Side-chain replacements in a minibinder against ribosomal protein L7/L12

The surface that this binder covered on its target, bacterial 50S ribosomal protein L7/L12, ran across strands bearing aromatic, proline and polar side chains and onto neighbouring helices. The 63-residue minibinder lay against it mainly through its first two helices.

Target sequence: MSQASKLLLIKEMVESADASLHSAKMILDELTGGQSKKSYTKIAEKLPDLSGDKDDEGEKIVEGIFNGQNMTGRDKNEYPVPANYASKSKLVPGDTLKLTIKEDGSFLYKQIGPVERDRIVGTLTYEDSQYKVIANRKAYKVLLASVTYFKAEVGDKVTLVVPKNEESEWGAIENVLPKDSEEIDLDEEI

Starting binder: NESPEEAHLREFRAQLQFHKDNSPRMKLIVFMIYVDNAIEMFGDPSPEFLQKLLDIYLDVVNQ

The predicted pose of the binder on its target:
Amino acid sequence: MSQASKLLLIKEMVESADASLHSAKMILDELTGGQSKKSYTKIAEKLPDLSGDKDDEGEKIVEGIFNGQNMTGRDKNEYPVPANYASKSKLVPGDTLKLTIKEDGSFLYKQIGPVERDRIVGTLTYEDSQYKVIANRKAYKVLLASVTYFKAEVGDKVTLVVPKNEESEWGAIENVLPKDSEEIDLDEEI
Amino acid sequence: NESPEEAHLREFRAQLQFHKDNSPRMKLIVFMIYVDNAIEMFGDPSPEFLQKLLDIYLDVVNQ
């Protein structure tokens, strides 16, 4: 291969990589810039037209079961569930979700079959790099997004929602209860 | 010990690894979810933090 042919090939490879980088930067800018940004969670909550519709041109619908972090679809595929949506919607394992995959690639989740829930009280802990709520001598994993959304701190008492008739590794924080002592807050100033 | 930002990066890597054999499109969606979550959770994440998210994404998808 001549040196000129090698230089042309390298130029084409660089131009292709630059196009790919430009596309990635555009996606990042849409998600991270200071302009109003579309949230996949908010899209899922605001499109009632697709509720109950199974066949729609240019859109795919997948039903599945929430497992605590992801949805296992009827097609046996795993679909990522936005942690902020799961936290705000108080999803628990076993909840039935409807995923609509829009033409623009956005995911729209709708809870279509919540399981029966128990409401319990527990204490937020952090153990083995995982936030958990200890309630009734059992540890339930909770999403980091839930801890952040509710502004919960380790040691806080929380109400937790869990599936009523099934053992679950995961629970959903419903609320943070008042602290027992203000002196805990003073210790954290240091 | 671990800041919320560090926990977010670790959770992202774990979730991306869970989806390692999923389609390229699904792995990109996981990435975009974690960027969106970071903006909501931390306000205006630094460019350095967003670069760490991107570095994790590239590390996993290129394996």
């Amino acid at each position: 291969m001549s040196q000129a042919s090698k230089l042309l090939l390298i130029k084409e490879m660089v131009e292709s990589a630059d196009a790919s980088l430009h596309s990635a930067k555009m996606i990042l800018d849409e998600l991270t810039g200071g302009q109003s940004k579309k949230s996949y969670t908010k899209i899922a909550e605001k499109l009632p037209d697709l509720s109950g519709d199974k066949d729609d041109e240019g859109e795919k619908i997948v039903e599945g079961i929430f497992n605590g972090q992801n949805m296992t679809g009827r097609d046996k595929n795993e679909y990522p569930v936005p942690a902020n949506y799961a936290s705000k919607s108080k999803l628990v394992p076993g909840d039935t979700l409807k995923l609509t995959i829009k033409e623009d690639g956005s995911f729209l989740y709708k809870q279509i079959g919540p399981v029966e829930r128990d409401r319990i009280v527990g204490t937020l802990t952090y153990e083995d790099s995982q936030y958990k709520v200890i309630a009734n001598r059992k540890a339930y994993k909770v999403l980091l997004a839930s801890v952040t959304y509710f502004k919960a701190e380790v040691g806080d008492k929380v109400t937790l929602v869990v599936p009523k008739n099934e053992e679950s590794e995961w629970g959903a924080i419903e609320n943070v209860l008042p602290k027992d002592s203000e002196e805990i807050d003073l210790d954290e100033e240091i | 010990n671990e800041s919320p930002e560090e926990a977010h990066l670790r959770e992202f890597r774990a979730q991306l690894q869970f989806h390692k054999d999923n389609s390229p499109r699904m792995k990109l969606i996981v990435f975009m979810i974690y960027v969106d979550n970071a903006i909501e959770m931390f306000g205006d994440p630094s460019p350095e933090f967003l670069q760490k998210l991107l570095d994790i994404y590239l590390d996993v998808v290129n394996q």

All the structures and binding outcomes here were computed, and none was measured. Each variant was made from, and compared with, the current lead, meaning the best design up to that point.

1. The first variant combined H19E and N22Y in helix 1. His19 had hydrogen-bonded to target Asn70 and rested on Glu78 and Pro80, while Asn22 had bonded to the Glu78 backbone. Predicted affinity decreased sharply, and no reliable pose emerged. Repulsion between the new glutamate and Glu78 was plausible, but neither replacement was tested alone.

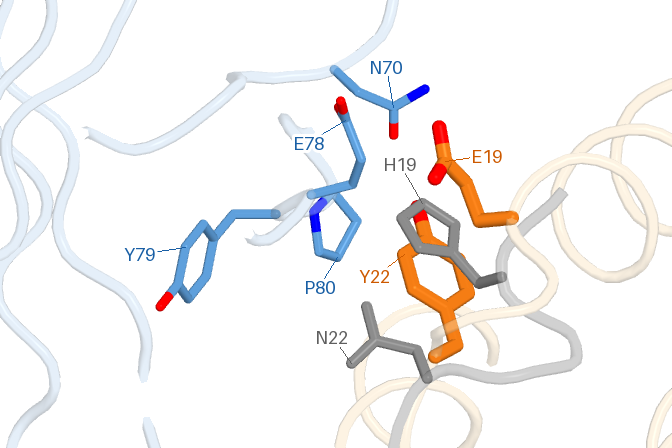
H19E and N22Y laid onto the earlier pose, with old side chains gray, new ones orange, and target Asn70, Glu78, Tyr79 and Pro80 blue. Each close-up shows one of several predicted models, with close polar atoms joined by dashes; a bond that most other predictions lack is treated as absent in the text.

2. F18T replaced a helix 1 ring that had lain against target Asn70 and Glu78. The variant ranked worse and could not be placed with confidence. Threonine was probably too short to cover the same surface.

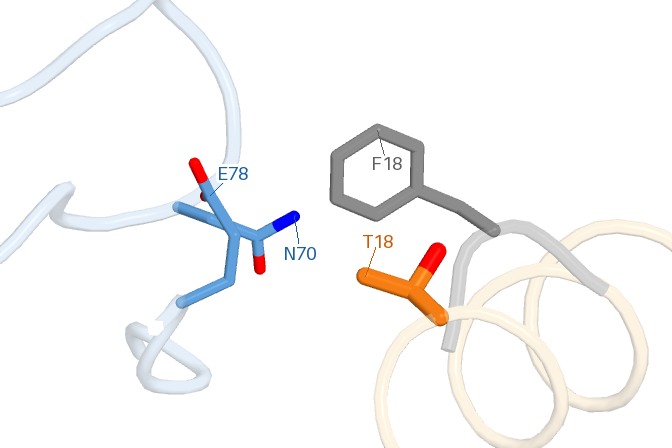
F18T beside target Asn70 and Glu78.

3. F18K changed that ring again, together with M32K in helix 2, where methionine had touched target Ile27 and Tyr40. Predicted binding was reduced, and the pose was uncertain. Losing the ring, bringing a charge to a hydrophobic patch, or both could have been responsible.

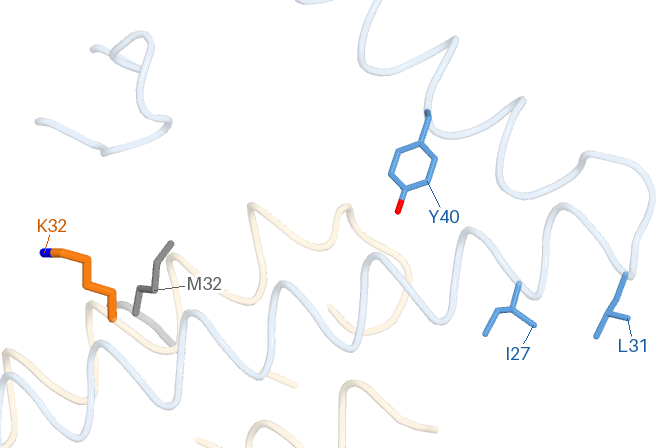
M32K with target Ile27, Leu31 and Tyr40.

4. E2L altered the binder's opening loop, where glutamate had hydrogen-bonded to target Tyr126. The replacement was expected to hurt. Leucine's side chain could not make that bond, which may have mattered in this lead, though there was no dependable pose to inspect.

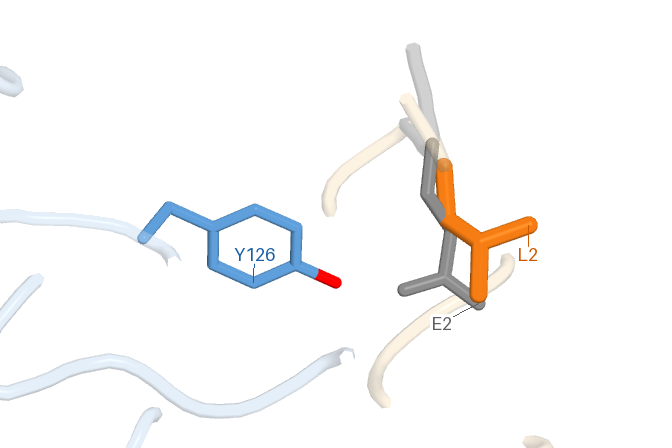
E2L laid onto the earlier pose near target Tyr126.

5. M41H changed a helix 2 methionine that had nestled against target Leu144, Ala145 and Thr148. It was predicted to be severely damaging, and no convincing placement was found. A rigid, polar ring presumably suited this largely nonpolar patch less than a flexible chain did.

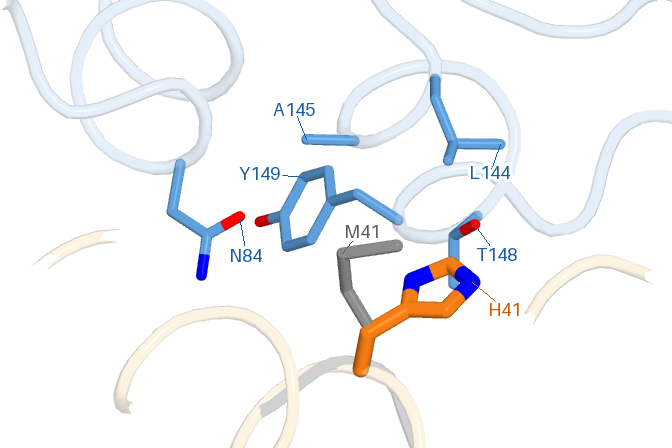
M41H laid onto the earlier pose near target Leu144, Ala145 and Thr148.

6. N37D put a charge on helix 2, where asparagine had touched and hydrogen-bonded to target Asn84. Predicted affinity increased greatly, and this became the current lead. In a shifted pose, Asp37 kept those contacts, bonded to the backbone of target Ala83, and used its own backbone for another bond to Asn84. Binder His19 also reached target Tyr79, while binder Glu40 lost its hydrogen bond to Asn84. The carboxylate probably suited the start of this target helix, since exposed backbone amides at such sites favor negative charge.

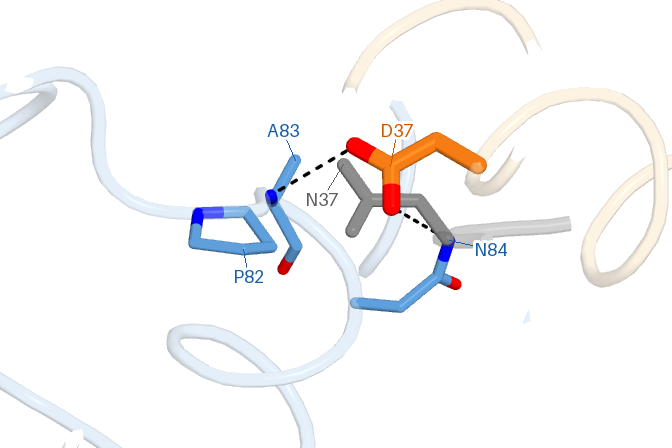
N37D with target Pro82, Ala83 and Asn84.

7. A7M and F31Y came together. Ala7 in helix 1 had touched target Leu144, whereas Phe31 in helix 2 had made no lasting target contact. The pair ranked better, and both were carried forward. Met7 reached target Tyr131 as well as Leu144, Tyr31 found no regular partner, and the pose moved, with binder Asn22 losing its bond to target Glu78. Added hydrophobic packing was a likely reason, although the two contributions could not be separated.

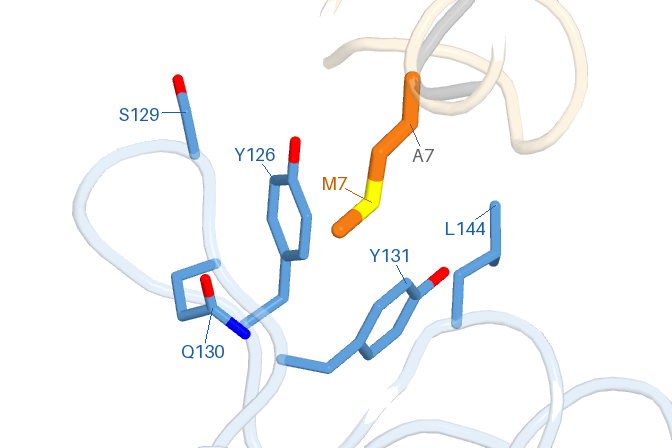
A7M near target Tyr131 and Leu144, with the old binder laid onto the new pose.

8. L54F enlarged a helix 3 residue that had no persistent contact with the target. Predicted binding was essentially unchanged, so the lead kept leucine. The binder shifted and Phe54 met target Ala24, a contact apparently too minor to matter.

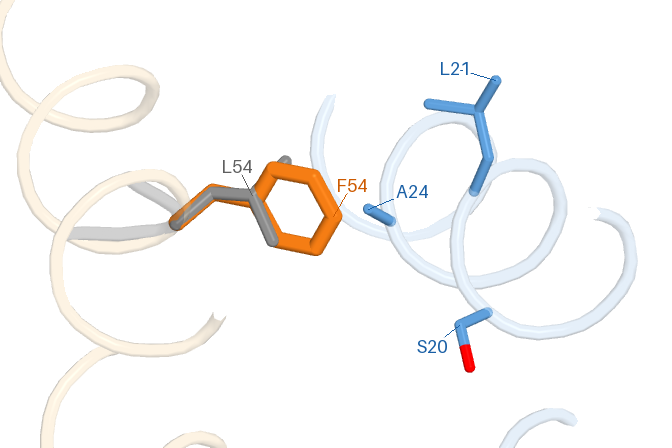
L54F near target Ser20, Leu21 and Ala24, with the old binder laid onto the new pose.

9. M41D returned to the methionine lying on target Leu144, Ala145 and Thr148. This variant ranked far worse. In an altered pose, Asp41 hydrogen-bonded to target Asn84 instead, which seemed a poor exchange for the lost nonpolar packing.

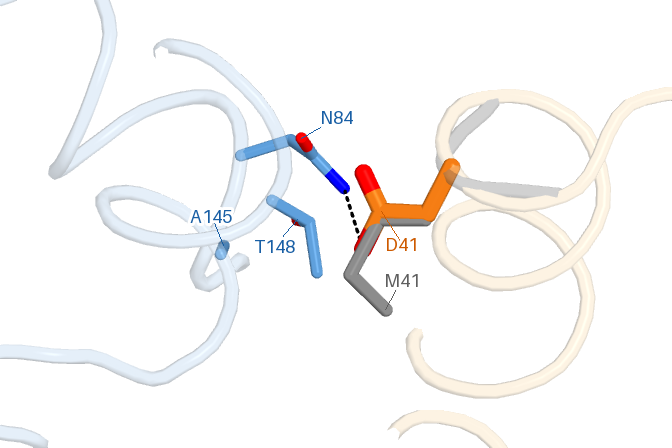
M41D near target Asn84, Ala145 and Thr148, with the old binder laid onto the new pose.

10. E2L was tried on the newer lead, again removing the glutamate bonded to target Tyr126. It was predicted to be tolerated, with no real gain, and was not kept. As the pose adjusted, Leu2 bonded to Tyr126 through its backbone, binder Met7 touched that tyrosine, and binder Asn22 regained its bond to target Glu78. These contacts may have offered compensation that the starting design could not.

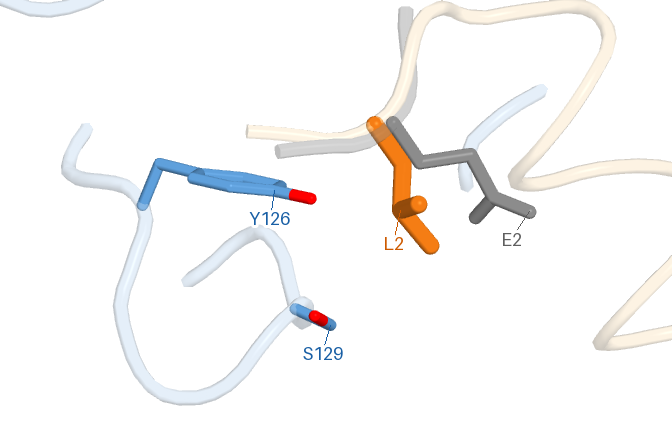
E2L with target Tyr126 and Ser129.

11. K20E was paired with E40D. Lys20 in helix 1 had lacked a stable target partner, while Glu40 in helix 2 had touched target Asn84 and formed a salt bridge with Lys88. Predicted binding was strongly reduced. Asp40 kept both contacts in a shifted pose, but Glu20 sat near target Glu78. Repulsion between those acids was a reasonable suspect, though shortening residue 40 could also have contributed.

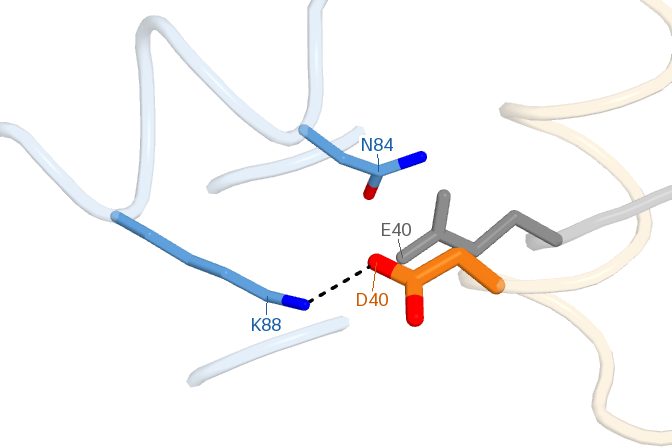
E40D with target Asn84 and Lys88.

12. F18R replaced the ring beside target Asn70 and Glu78, and L28Y changed a helix 2 residue without consistent target contact. The variant ranked about level, and the current lead stayed. The pose moved, Arg18 formed a salt bridge with Glu78, and Tyr28 remained unengaged. That bridge may have offset the lost ring packing.

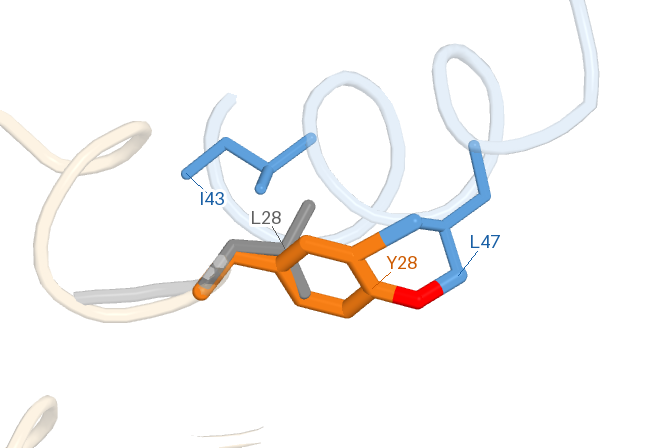
L28Y near target Ile43 and Leu47, with the old binder laid onto the new pose.

13. H19F exchanged the helix 1 histidine that had bonded to target Asn70 and leaned on Glu78, Tyr79 and Pro80. Predicted binding was improved, making this the current lead. With some movement of the binder, Phe19 gave up the hydrogen bond and lay against all of those residues. The site appeared to reward a broad nonpolar ring more than that polar bond.

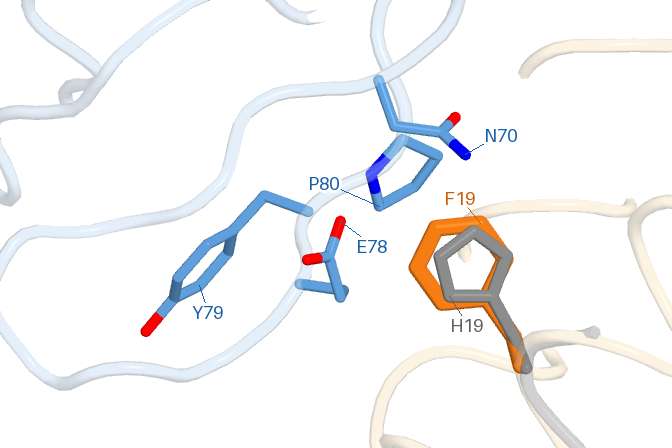
H19F near target Asn70, Glu78, Tyr79 and Pro80, with the old binder laid onto the new pose.

14. F42M replaced a helix 2 phenylalanine with no sustained target contact. Predicted affinity decreased steeply. Met42 made no such contact either, but the pose changed: binder Met41 lost target Ala145, while binder Asp37 gained packing against target Asn84. These small changes hardly explained the result; perhaps the ring had braced the binder's own fold.

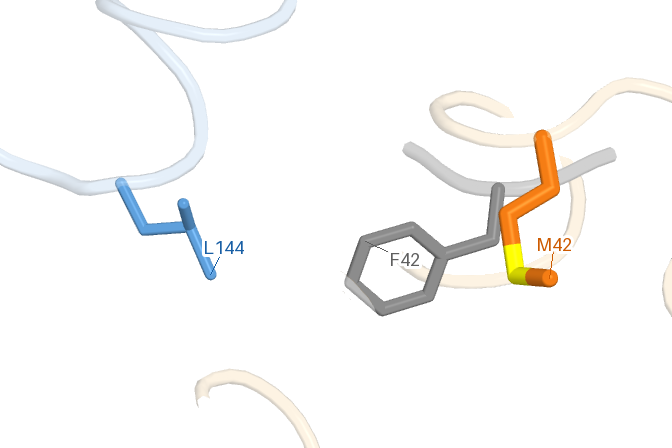
F42M with target Leu144.

15. D37I removed the aspartate that had touched target Pro82 and Ala83 and hydrogen-bonded to Ala83 and Asn84. It was expected to hurt badly, and the binder's position became uncertain. Isoleucine could not accept side-chain hydrogen bonds, so it probably left this polar site unsatisfied.

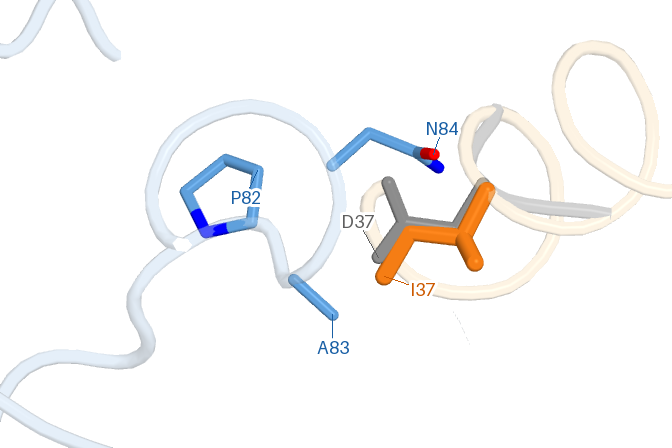
D37I laid onto the earlier pose near target Pro82, Ala83 and Asn84.

16. M41L put a branched side chain where methionine had covered target Leu144, Ala145 and Thr148. The replacement was predicted to be highly damaging. In a shifted pose, Leu41 kept Ala145 and Thr148 and touched target Asn84, but lost Leu144. Taken with histidine and aspartate, this suggested that methionine's reach and flexibility mattered beyond hydrophobicity alone.

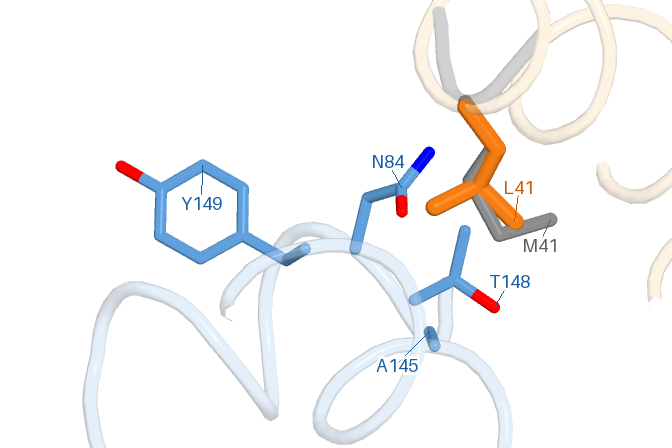
M41L near target Asn84, Ala145 and Thr148, with the old binder laid onto the new pose.

The best design overall was variant 13, carrying A7M, H19F, F31Y and N37D. It ranked far better than the start, and its interface was predicted with confidence.

Final binder: NESPEEMHLREFRAQLQFFKDNSPRMKLIVYMIYVDDAIEMFGDPSPEFLQKLLDIYLDVVNQ

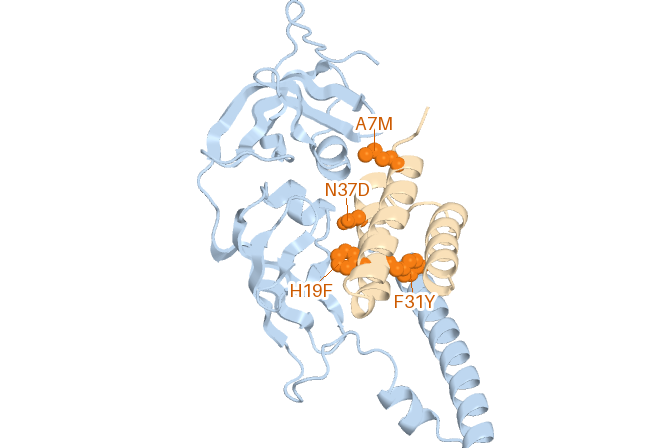
The whole final complex, with the target pale blue, the binder pale orange, and side chains that differ from the start as orange spheres.

What, then, did this target want from a binder? On helix 2, the predictions favored aspartate at 37, bonding to target Ala83 and Asn84, and methionine at 41, spanning target Leu144, Ala145 and Thr148, with phenylalanine beside it at 42. On helix 1, they favored phenylalanine at 19, a large side chain engaging target Glu78 at 18, and possibly methionine at 7, tested only alongside Tyr31. Binder Met26, Ile29, Val30 and Ile33 covered the patch around target Pro80 and Phe107, but were never varied.

The predictions argued against a nonpolar residue at 37, a short one at 18, a shorter or polar one at 41, and losing the ring at 42. More tentatively, since the evidence came from paired replacements, they also disfavored acids at binder positions 19 and 20, close to the target's Glu78.